Mutations in a minibinder designed against Bacillus IbpA

The target was the HSP20 family molecular chaperone IbpA from Bacillus.

Target sequence: MVHGKKEQLLKVDDIERWLENYFLDPLTSYLDEAAFRIDLFETAEEYIIEALLPAYRLQDIEIILETNNISIRVSKGSSEHNRKQRNIPFPFPVIEHEVTAAFHDEVLEVFIAKNKLCAGIIRKVLIVQ

Starting binder: SKTVEERKLEALEVAYGISLTNLNTLMSILRPLIARFNKSDSDEEREAILEKMNAAIEVYMGLRDELLKEFEKILEQIEEEDRRAQ

Here is the predicted structure of the unmutated complex.
């Protein structure tokens, strides 16, 4: 549990991070299994979403950019059992950022520029190969 | 009508919201206790504060375990209903 040495200060951020993992990580694991795996990265210039989409084609994938959310939708054929979606929320108005996407080798990459802004309208993101 | 995957996502969003609320409530309890711990120079007071913190954590970990059990039951129900409709 929490262990504090008598002369040591407790760090709120470390305790909160540990509890976040305990409370939220199991639900994130269910999302990855129920839909498809997503990894989130940050660089100096961009936020990057990577989605692992084995056996999907470019035409099967749709990305919708909304005010504080990016939706990744995939489907195969007409069966409703083949429809899957992930919603990636952002704590800022991601709709005002430049967003590009590429699909290679069964991996979808979505790039959100930190410092390159545009007119914020709800839109589909073009996916290049 | 909603697909199986849409119903699972809705259940997950509810469970995530409840878990996030519980985490935030627990942190609201812990933050003042951490501040008191860090200001105290009494071994007895520091130990008592740690015990209070750990007791609160255990309560909320139990709530999280029950939430996951309920969520898993809901997922099973969604899948069973889908199989019966097939």
């Amino acid at each position: 549990m929490v262990h504090g040495k008598k002369e040591q200060l407790l760090k709120v951020d470390d305790i909160e991070r540990w509890l976040e993992n305990y409370f939220l990580d199991p639900l994130t694991s269910y999302l990855d299994e129920a839909a498809f795996r997503i990894d989130l990265f940050e660089t100096a210039e961009e936020y990057i979403i990577e989605a692992l989409l084995p056996a999907y084609r470019l035409q099967d994938i749709e990305i919708i950019l909304e005010t504080n959310n990016i939706s990744i939708r995939v489907s195969k054929g007409s069966s409703e059992h083949n429809r899957k979606q992930r919603n990636i929320p952002f704590p800022f108005p991601v709709i005002e950022h430049e967003v590009t996407a590429a699909f290679h080798d069964e991996v979808l990459e979505v790039f959100i520029a930190k410092n390159k802004l545009c007119a914020g309208i709800i839109r589909k993101v073009l996916i290049v190969q | 009508s909603k697909t199986v995957e849409e119903r699972k996502l809705e259940a997950l969003e509810v469970a995530y919201g409840i878990s996030l609320t519980n985490l935030n409530t627990l942190m609201s309890i812990l933050r003042p206790l951490i501040a008191r711990f860090n200001k105290s120079d009494s071994d007895e007071e520091r130990e008592a504060i740690l015990e209070k913190m750990n007791a609160a954590i255990e309560v909320y970990m139990g709530l999280r375990d029950e939430l996951l059990k309920e969520f898993e039951k809901i997922l099973e129900q969604i899948e069973e209903e889908d199989r019966r409709a097939q």

All structures and binding effects described here were computed, not measured.

The first step combined Met61Ile and Arg64Thr in the binder's second helix, and the modelled interface deteriorated. Met61 and Arg64 had both rested against target Tyr22, with Arg64 also hydrogen bonding to its backbone and contacting target Phe23. The shorter, branched replacements may have lacked the reach, although the variant could not be placed reliably. The starting design remained the template, the design on which further mutations were made.

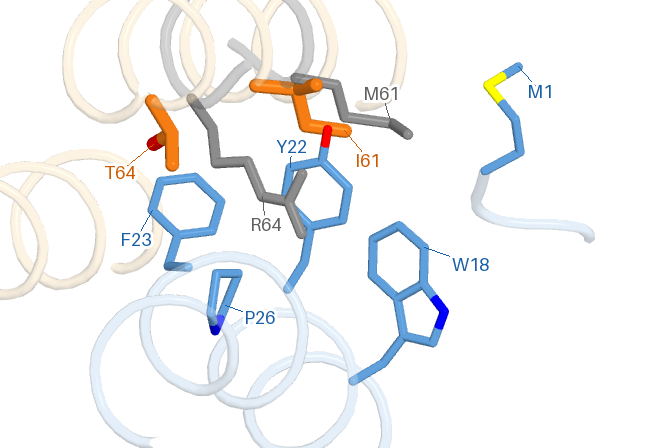
Met61Ile and Arg64Thr near target Tyr22 and Phe23, with old side chains gray, new ones orange and target residues blue. The close-ups each come from a single predicted structure, whose polar contacts are dashed; a bond that most other predictions lack is treated as absent in the text.

With Tyr16Trp and Asn54Asp, predicted affinity increased. In the first helix, Tyr16 had contacted target Leu24 and Leu27. Trp16 reached target Leu27, Leu31, Ile38 and Ile88 and hydrogen bonded to Thr28, suggesting that the larger ring suited this hydrophobic surface. Asp54 largely gave up the asparagine's contacts with target Met1 and Val2, while binder Glu13 gained a hydrogen bond to the target Asn87 backbone. Both mutations entered the template.

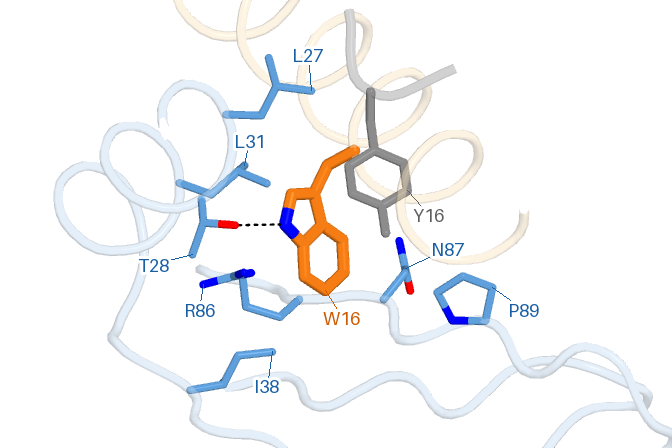
Tyr16Trp with target Leu27, Thr28, Leu31 and Ile38.

Leu9Phe, Leu20Phe and Leu30Gln were together disfavored by the calculation. Binder Leu20 had lain against target Leu24, Leu40 and Pro89, whereas Phe20 retained only Pro89. Phe9 still met target Ala34, and Gln30 made no lasting contact. The binder shifted, and the hydrogen bonds of its Glu13 and Trp16 noted above were lost, which may explain the result.

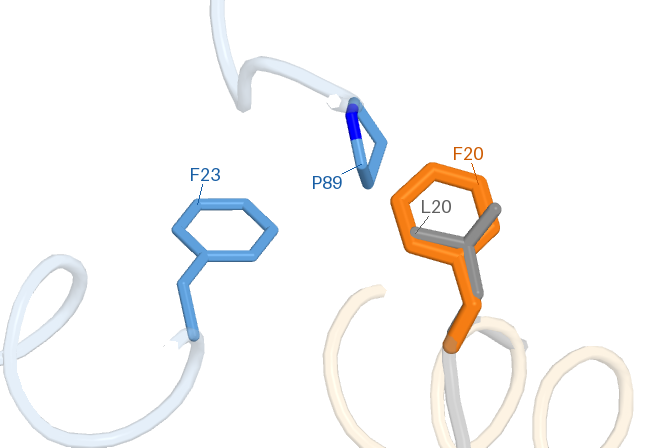
Leu20Phe near target Phe23 and Pro89, with the old binder superimposed on the new pose.

The next step, Leu12Met with Met53Gln, was expected to give a much weaker binder. Leu12 had contacted target Leu27, Tyr30 and Leu31, and Met53 had covered target Leu10. No dependable complex emerged, but a polar amide plausibly made a poor partner for that leucine.

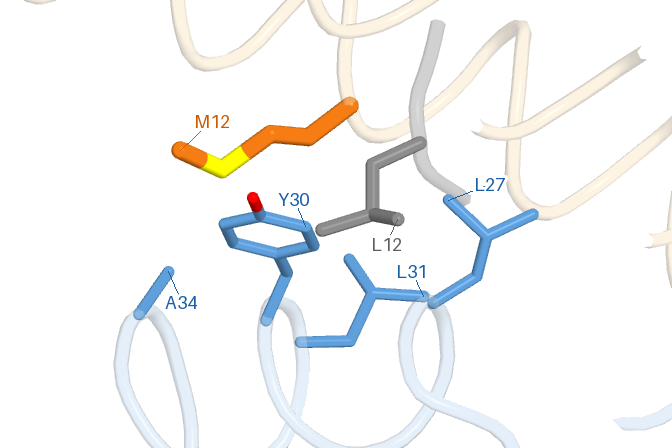
Leu12Met beside target Leu27, Tyr30 and Leu31.

Leu12Ala, Arg64Gln and Phe71Glu improved the modelled interface. Ala12 still touched target Tyr30 and Leu31. Gln64 stayed against target Tyr22 and Phe23, its backbone hydrogen bond now going to Phe23. Positions 12 and 71 both let go of target Leu27, while binder Asn22 gained contact with target Phe23 and binder Met61 with target Trp18. Smaller side chains may have let the helices settle better. All three mutations were carried forward.

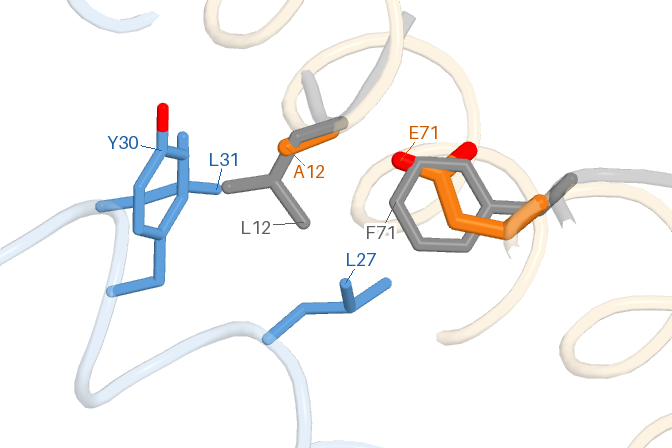
Leu12Ala and Phe71Glu near target Leu27, Tyr30 and Leu31.

Predicted affinity decreased with Arg46Leu, Tyr60Phe and Gln64Val. Phe60 and Val64 preserved the contacts with the target's aromatic residues, and Leu46 met target Lys6. However, the hydrogen bonds from binder Arg46 to the target Gln8 backbone and from binder Gln64 to the target Phe23 backbone disappeared. Nonpolar side chains cannot form these bonds, a likely cost.

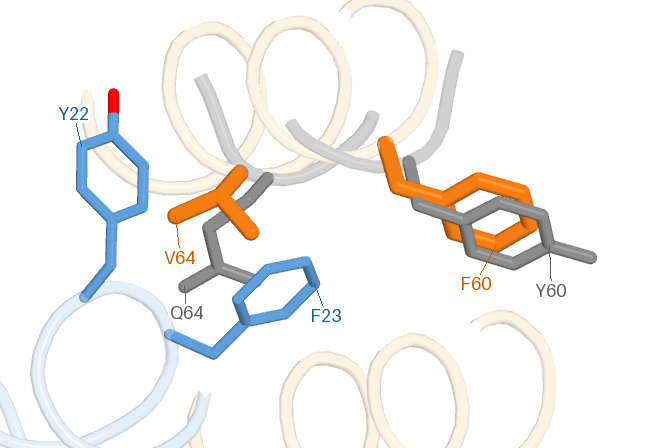
Gln64Val and Tyr60Phe against target Tyr22 and Phe23.

Ala12Met, Gly17Met and Leu68Phe were strongly disfavored by the calculation. Met12 touched the same target residues as alanine, Met17 reached target Leu40 and Pro89, and Phe68 added target Pro26. Binder Leu20 lost its contact with target Pro89, so the extra bulk may have crowded the existing fit.

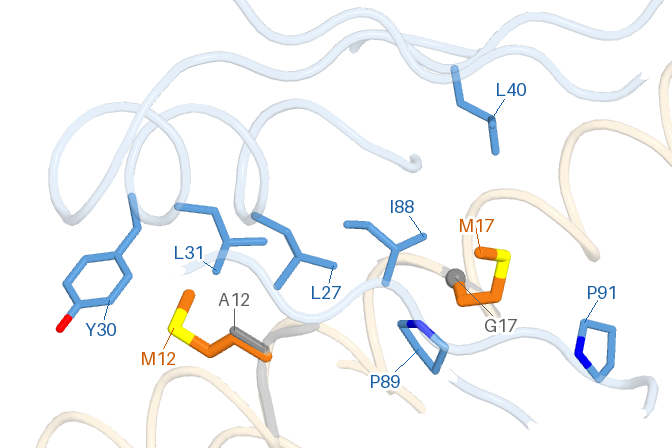
Ala12Met and Gly17Met near target Tyr30, Leu31, Leu40 and Pro89, with the old binder superimposed on the new pose.

After Asn24Ile, Asn38Trp and Met53Leu, the modelled interface deteriorated sharply, and the binder's position became uncertain. Asn24 had only grazed target Pro91, but Asn38 had contacted target Leu9 and hydrogen bonded to the backbone of Leu10, the residue that binder Met53 covered. A bulky ring in place of that amide may have disturbed the hold on this loop.

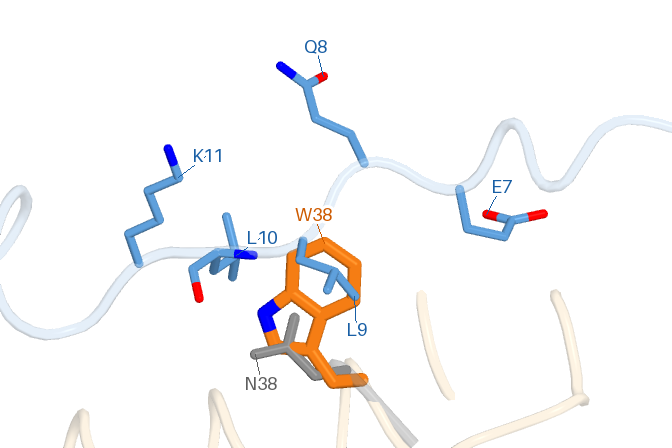
Asn38Trp near target Leu9 and Leu10, with the variant superimposed on the earlier pose.

Leu20Lys with Glu58Asp lowered predicted affinity greatly. Neither acid at position 58 made a lasting target contact. Lys20 kept target Leu24 but lost Leu40 and Pro89, suggesting that a charged side chain was ill suited to this nonpolar site.

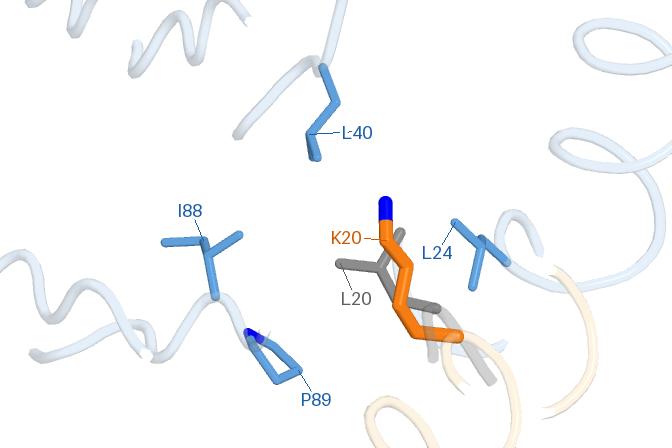
Leu20Lys with target Leu24, Leu40 and Pro89.

A far weaker binder was expected from Arg31Tyr, Ile34Phe and Met53Asp. Arg31 had formed a salt bridge with target Glu16, and Ile34 had nestled among target Leu10, Val12 and Ile15. The variant had no reliable placement, but it removed the bridging charge, enlarged a well-enclosed side chain and replaced a partner of target Leu10 with an acid, any of which could have hurt.

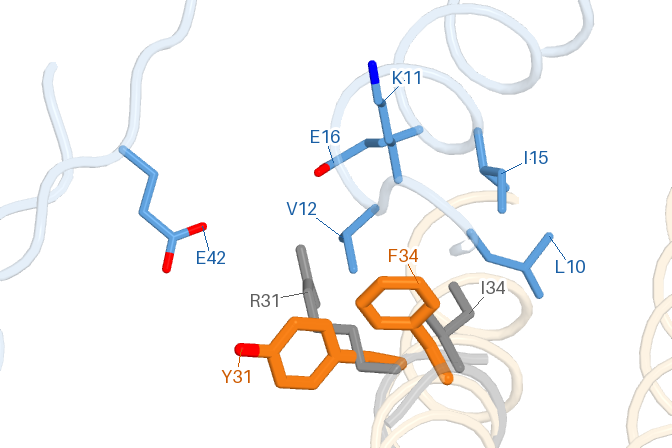
Ile34Phe and Arg31Tyr near target Leu10, Val12, Ile15 and Glu16, with the variant superimposed on the earlier pose.

The calculation heavily disfavored Leu9Ile, Leu20Phe and Asn22Gly. This time Phe20 kept all of the leucine's partners, and Ile9 met target Ala34. Gly22 nearly lost target Phe23, and glycine tends to destabilize helices, but the contacts did not clearly account for so large a decline.

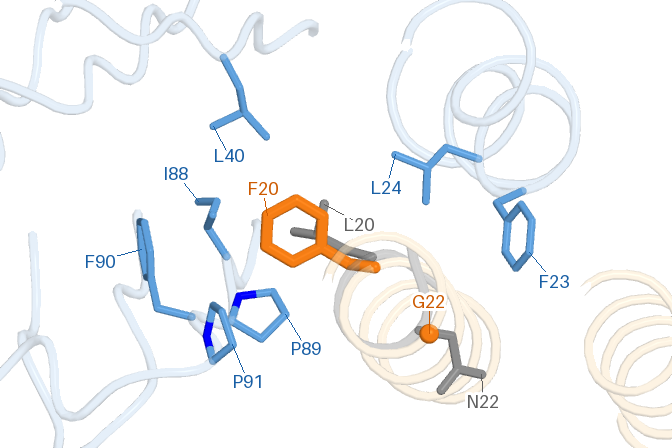
Leu20Phe and Asn22Gly near target Phe23, Leu24, Leu40 and Pro89.

Glu6Leu, Asn38Asp and Leu68Asp made the modelled interface much worse, leaving no trustworthy complex. Glu6 had hydrogen bonded to target His81, and Leu68 had rested on target Leu27. Unlike asparagine, aspartate has no side-chain hydrogen to donate to a backbone carbonyl, so the bond from position 38 to target Leu10 was probably also lost.

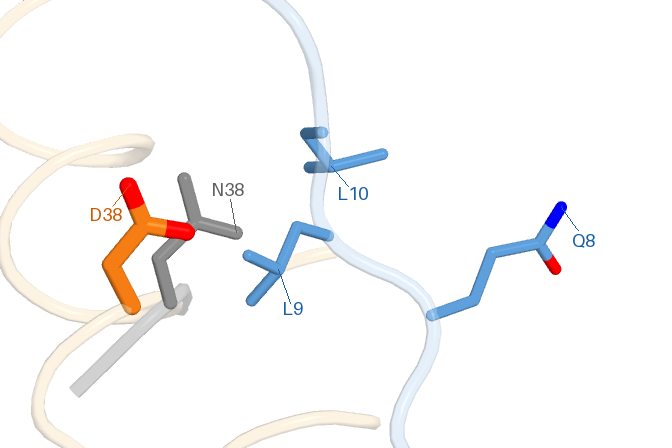
Asn38Asp near target Gln8, Leu9 and Leu10, with the variant superimposed on the earlier pose.

Predicted affinity fell steeply with Val4Ala, Trp16Tyr and Met61Lys. Position 4 stayed clear of the target, and Lys61 kept target Tyr22 but not Trp18. Tyr16 met target Leu24 and Pro89 but lost Ile38, Ile88 and the hydrogen bond to Thr28. Alongside the second step, this pointed to a preference for tryptophan.

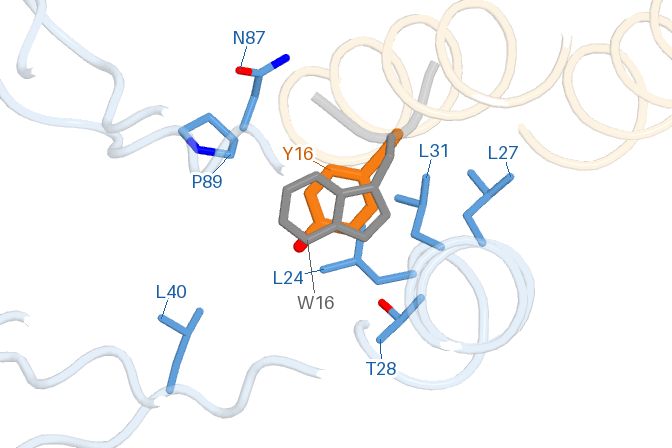
Trp16Tyr with target Leu24, Leu27, Thr28 and Leu31.

Glu5Ile, Ala12Trp and Glu13Asp gave what was expected to be a much weaker binder. Ile5 made no persistent contact, and Trp12 added target Leu27. Asp13 still hydrogen bonded to target Asn87 but lost the bond to its backbone and the contact with Arg86. A shorter reach at position 13 or crowding at position 12 could have been responsible.

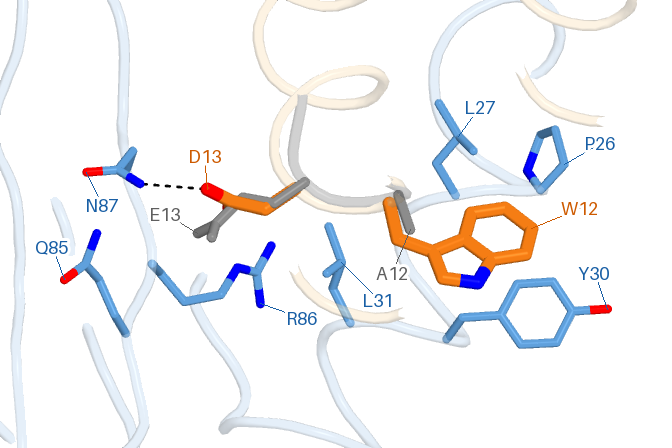
Glu13Asp and Ala12Trp near target Leu27, Tyr30, Arg86 and Asn87.

The combination of Met27Arg, Ile34Arg and Leu50Val was also strongly disfavored by the calculation, and its binding mode was unresolved. Met27 had lain against target Glu16, while Leu50 had only brushed target Leu10. Arginine at position 34 was presumably a poor match for the nonpolar target residues that had surrounded the isoleucine.

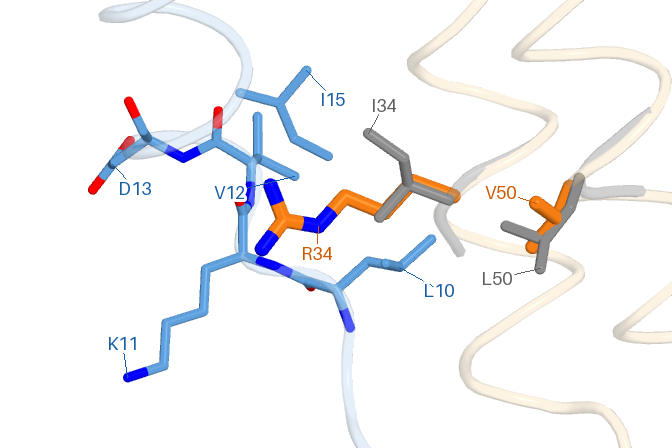
Ile34Arg and Leu50Val near target Leu10, Val12 and Ile15, with the variant superimposed on the earlier pose.

With Asn24Tyr, Glu58Asp and Met61Gln, the modelled interface improved. Where Asn24 had scarcely reached target Pro91, Tyr24 lay against target Tyr47, Phe90 and Pro91, a ring-rich surface likely to suit an aromatic side chain. Binder Thr21 also gained target Pro91, and binder Arg31 gained target Glu42. Gln61 kept target Tyr22 but lost Trp18, and Asp58 made no lasting contact. This variant became the template.

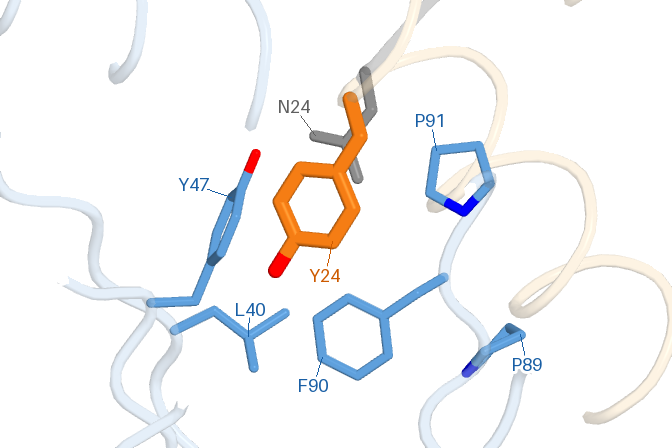
Asn24Tyr with target Tyr47, Phe90 and Pro91.

Ile34Ser, Asn38Trp and Gln61Met produced a large decrease in predicted affinity. Ser34 lost target Leu10 and Ile15 and only skimmed Val12. Trp38 touched target Leu10 without the backbone hydrogen bond, and Met61 left target Tyr22. Binder Tyr24 also lost target Tyr47, suggesting that the disturbance spread beyond the mutated sites.

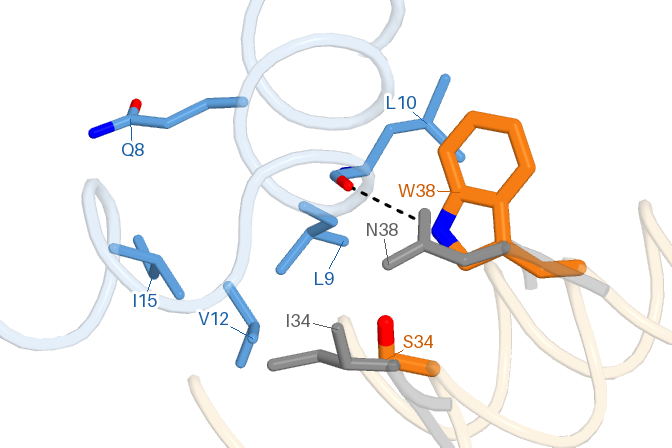
Asn38Trp and Ile34Ser near target Leu9, Leu10, Val12 and Ile15.

Leu20Lys, Asn38Trp and Gln61Met together were expected to bind far more weakly. No arrangement was predicted with confidence. Losing both the leucine against target Leu24 and Leu40 and the asparagine bonded to target Leu10 may have loosened separate parts of the interface at once.

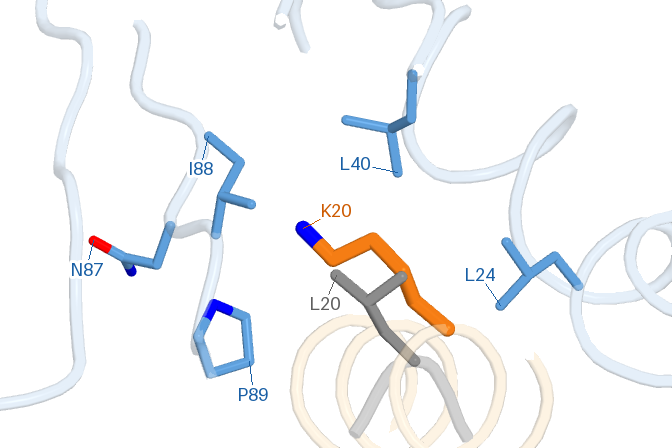
Leu20Lys near target Leu24 and Leu40, with the variant superimposed on the earlier pose.

With Leu20Lys and Leu50Met, the modelled interface deteriorated greatly. Met50, like the leucine before it, hardly reached target Leu10. Lys20 contacted target Leu24 and Pro89 but again lost Leu40, and the contacts of binder Thr21 with target Pro91 and binder Tyr24 with target Tyr47 disappeared. The lysine was the likelier cause.

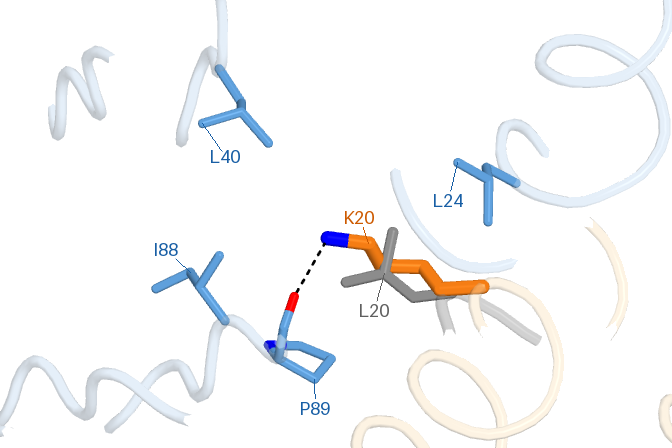
Leu20Lys beside target Leu24, Leu40 and Pro89.

The best design was the template from the sixteenth step, which was expected to be a far stronger binder than the starting design. It carried Leu12Ala, Tyr16Trp, Asn24Tyr, Asn54Asp, Glu58Asp, Met61Gln, Arg64Gln and Phe71Glu.

Final binder: SKTVEERKLEAAEVAWGISLTNLYTLMSILRPLIARFNKSDSDEEREAILEKMDAAIDVYQGLQDELLKEEEKILEQIEEEDRRAQ

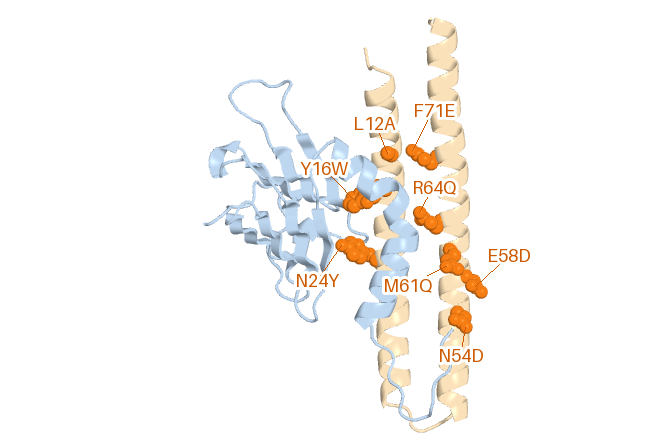
The final complex, with the target pale blue, the binder pale orange and side chains that differ from the start shown as orange spheres.

Because mutations were always combined, preferences at single positions remained inferences. The predictions favored a hydrophobic face on the binder's first helix: Trp16 against target Leu27, Leu31, Ile38 and Ile88, Leu20 against target Leu24 and Leu40, Tyr24 against target Tyr47, Phe90 and Pro91, and Ile34 against target Leu10, Val12 and Ile15. Binder Leu23, Leu26 and Tyr60 surrounded target Phe23, and binder Phe37 and Met53 covered target Leu10. Favored polar side chains had specific partners on the target, with Glu13 bonding to Asn87, Arg31 pairing with Glu16 and Glu42, and Asn38, Arg46 and Gln64 bonding to the backbone at Leu10, Gln8 and Phe23, respectively. The predictions argued against bulk at binder position 12, charge or aromatic rings at positions 20 and 34, and replacing Asn38 or Met53.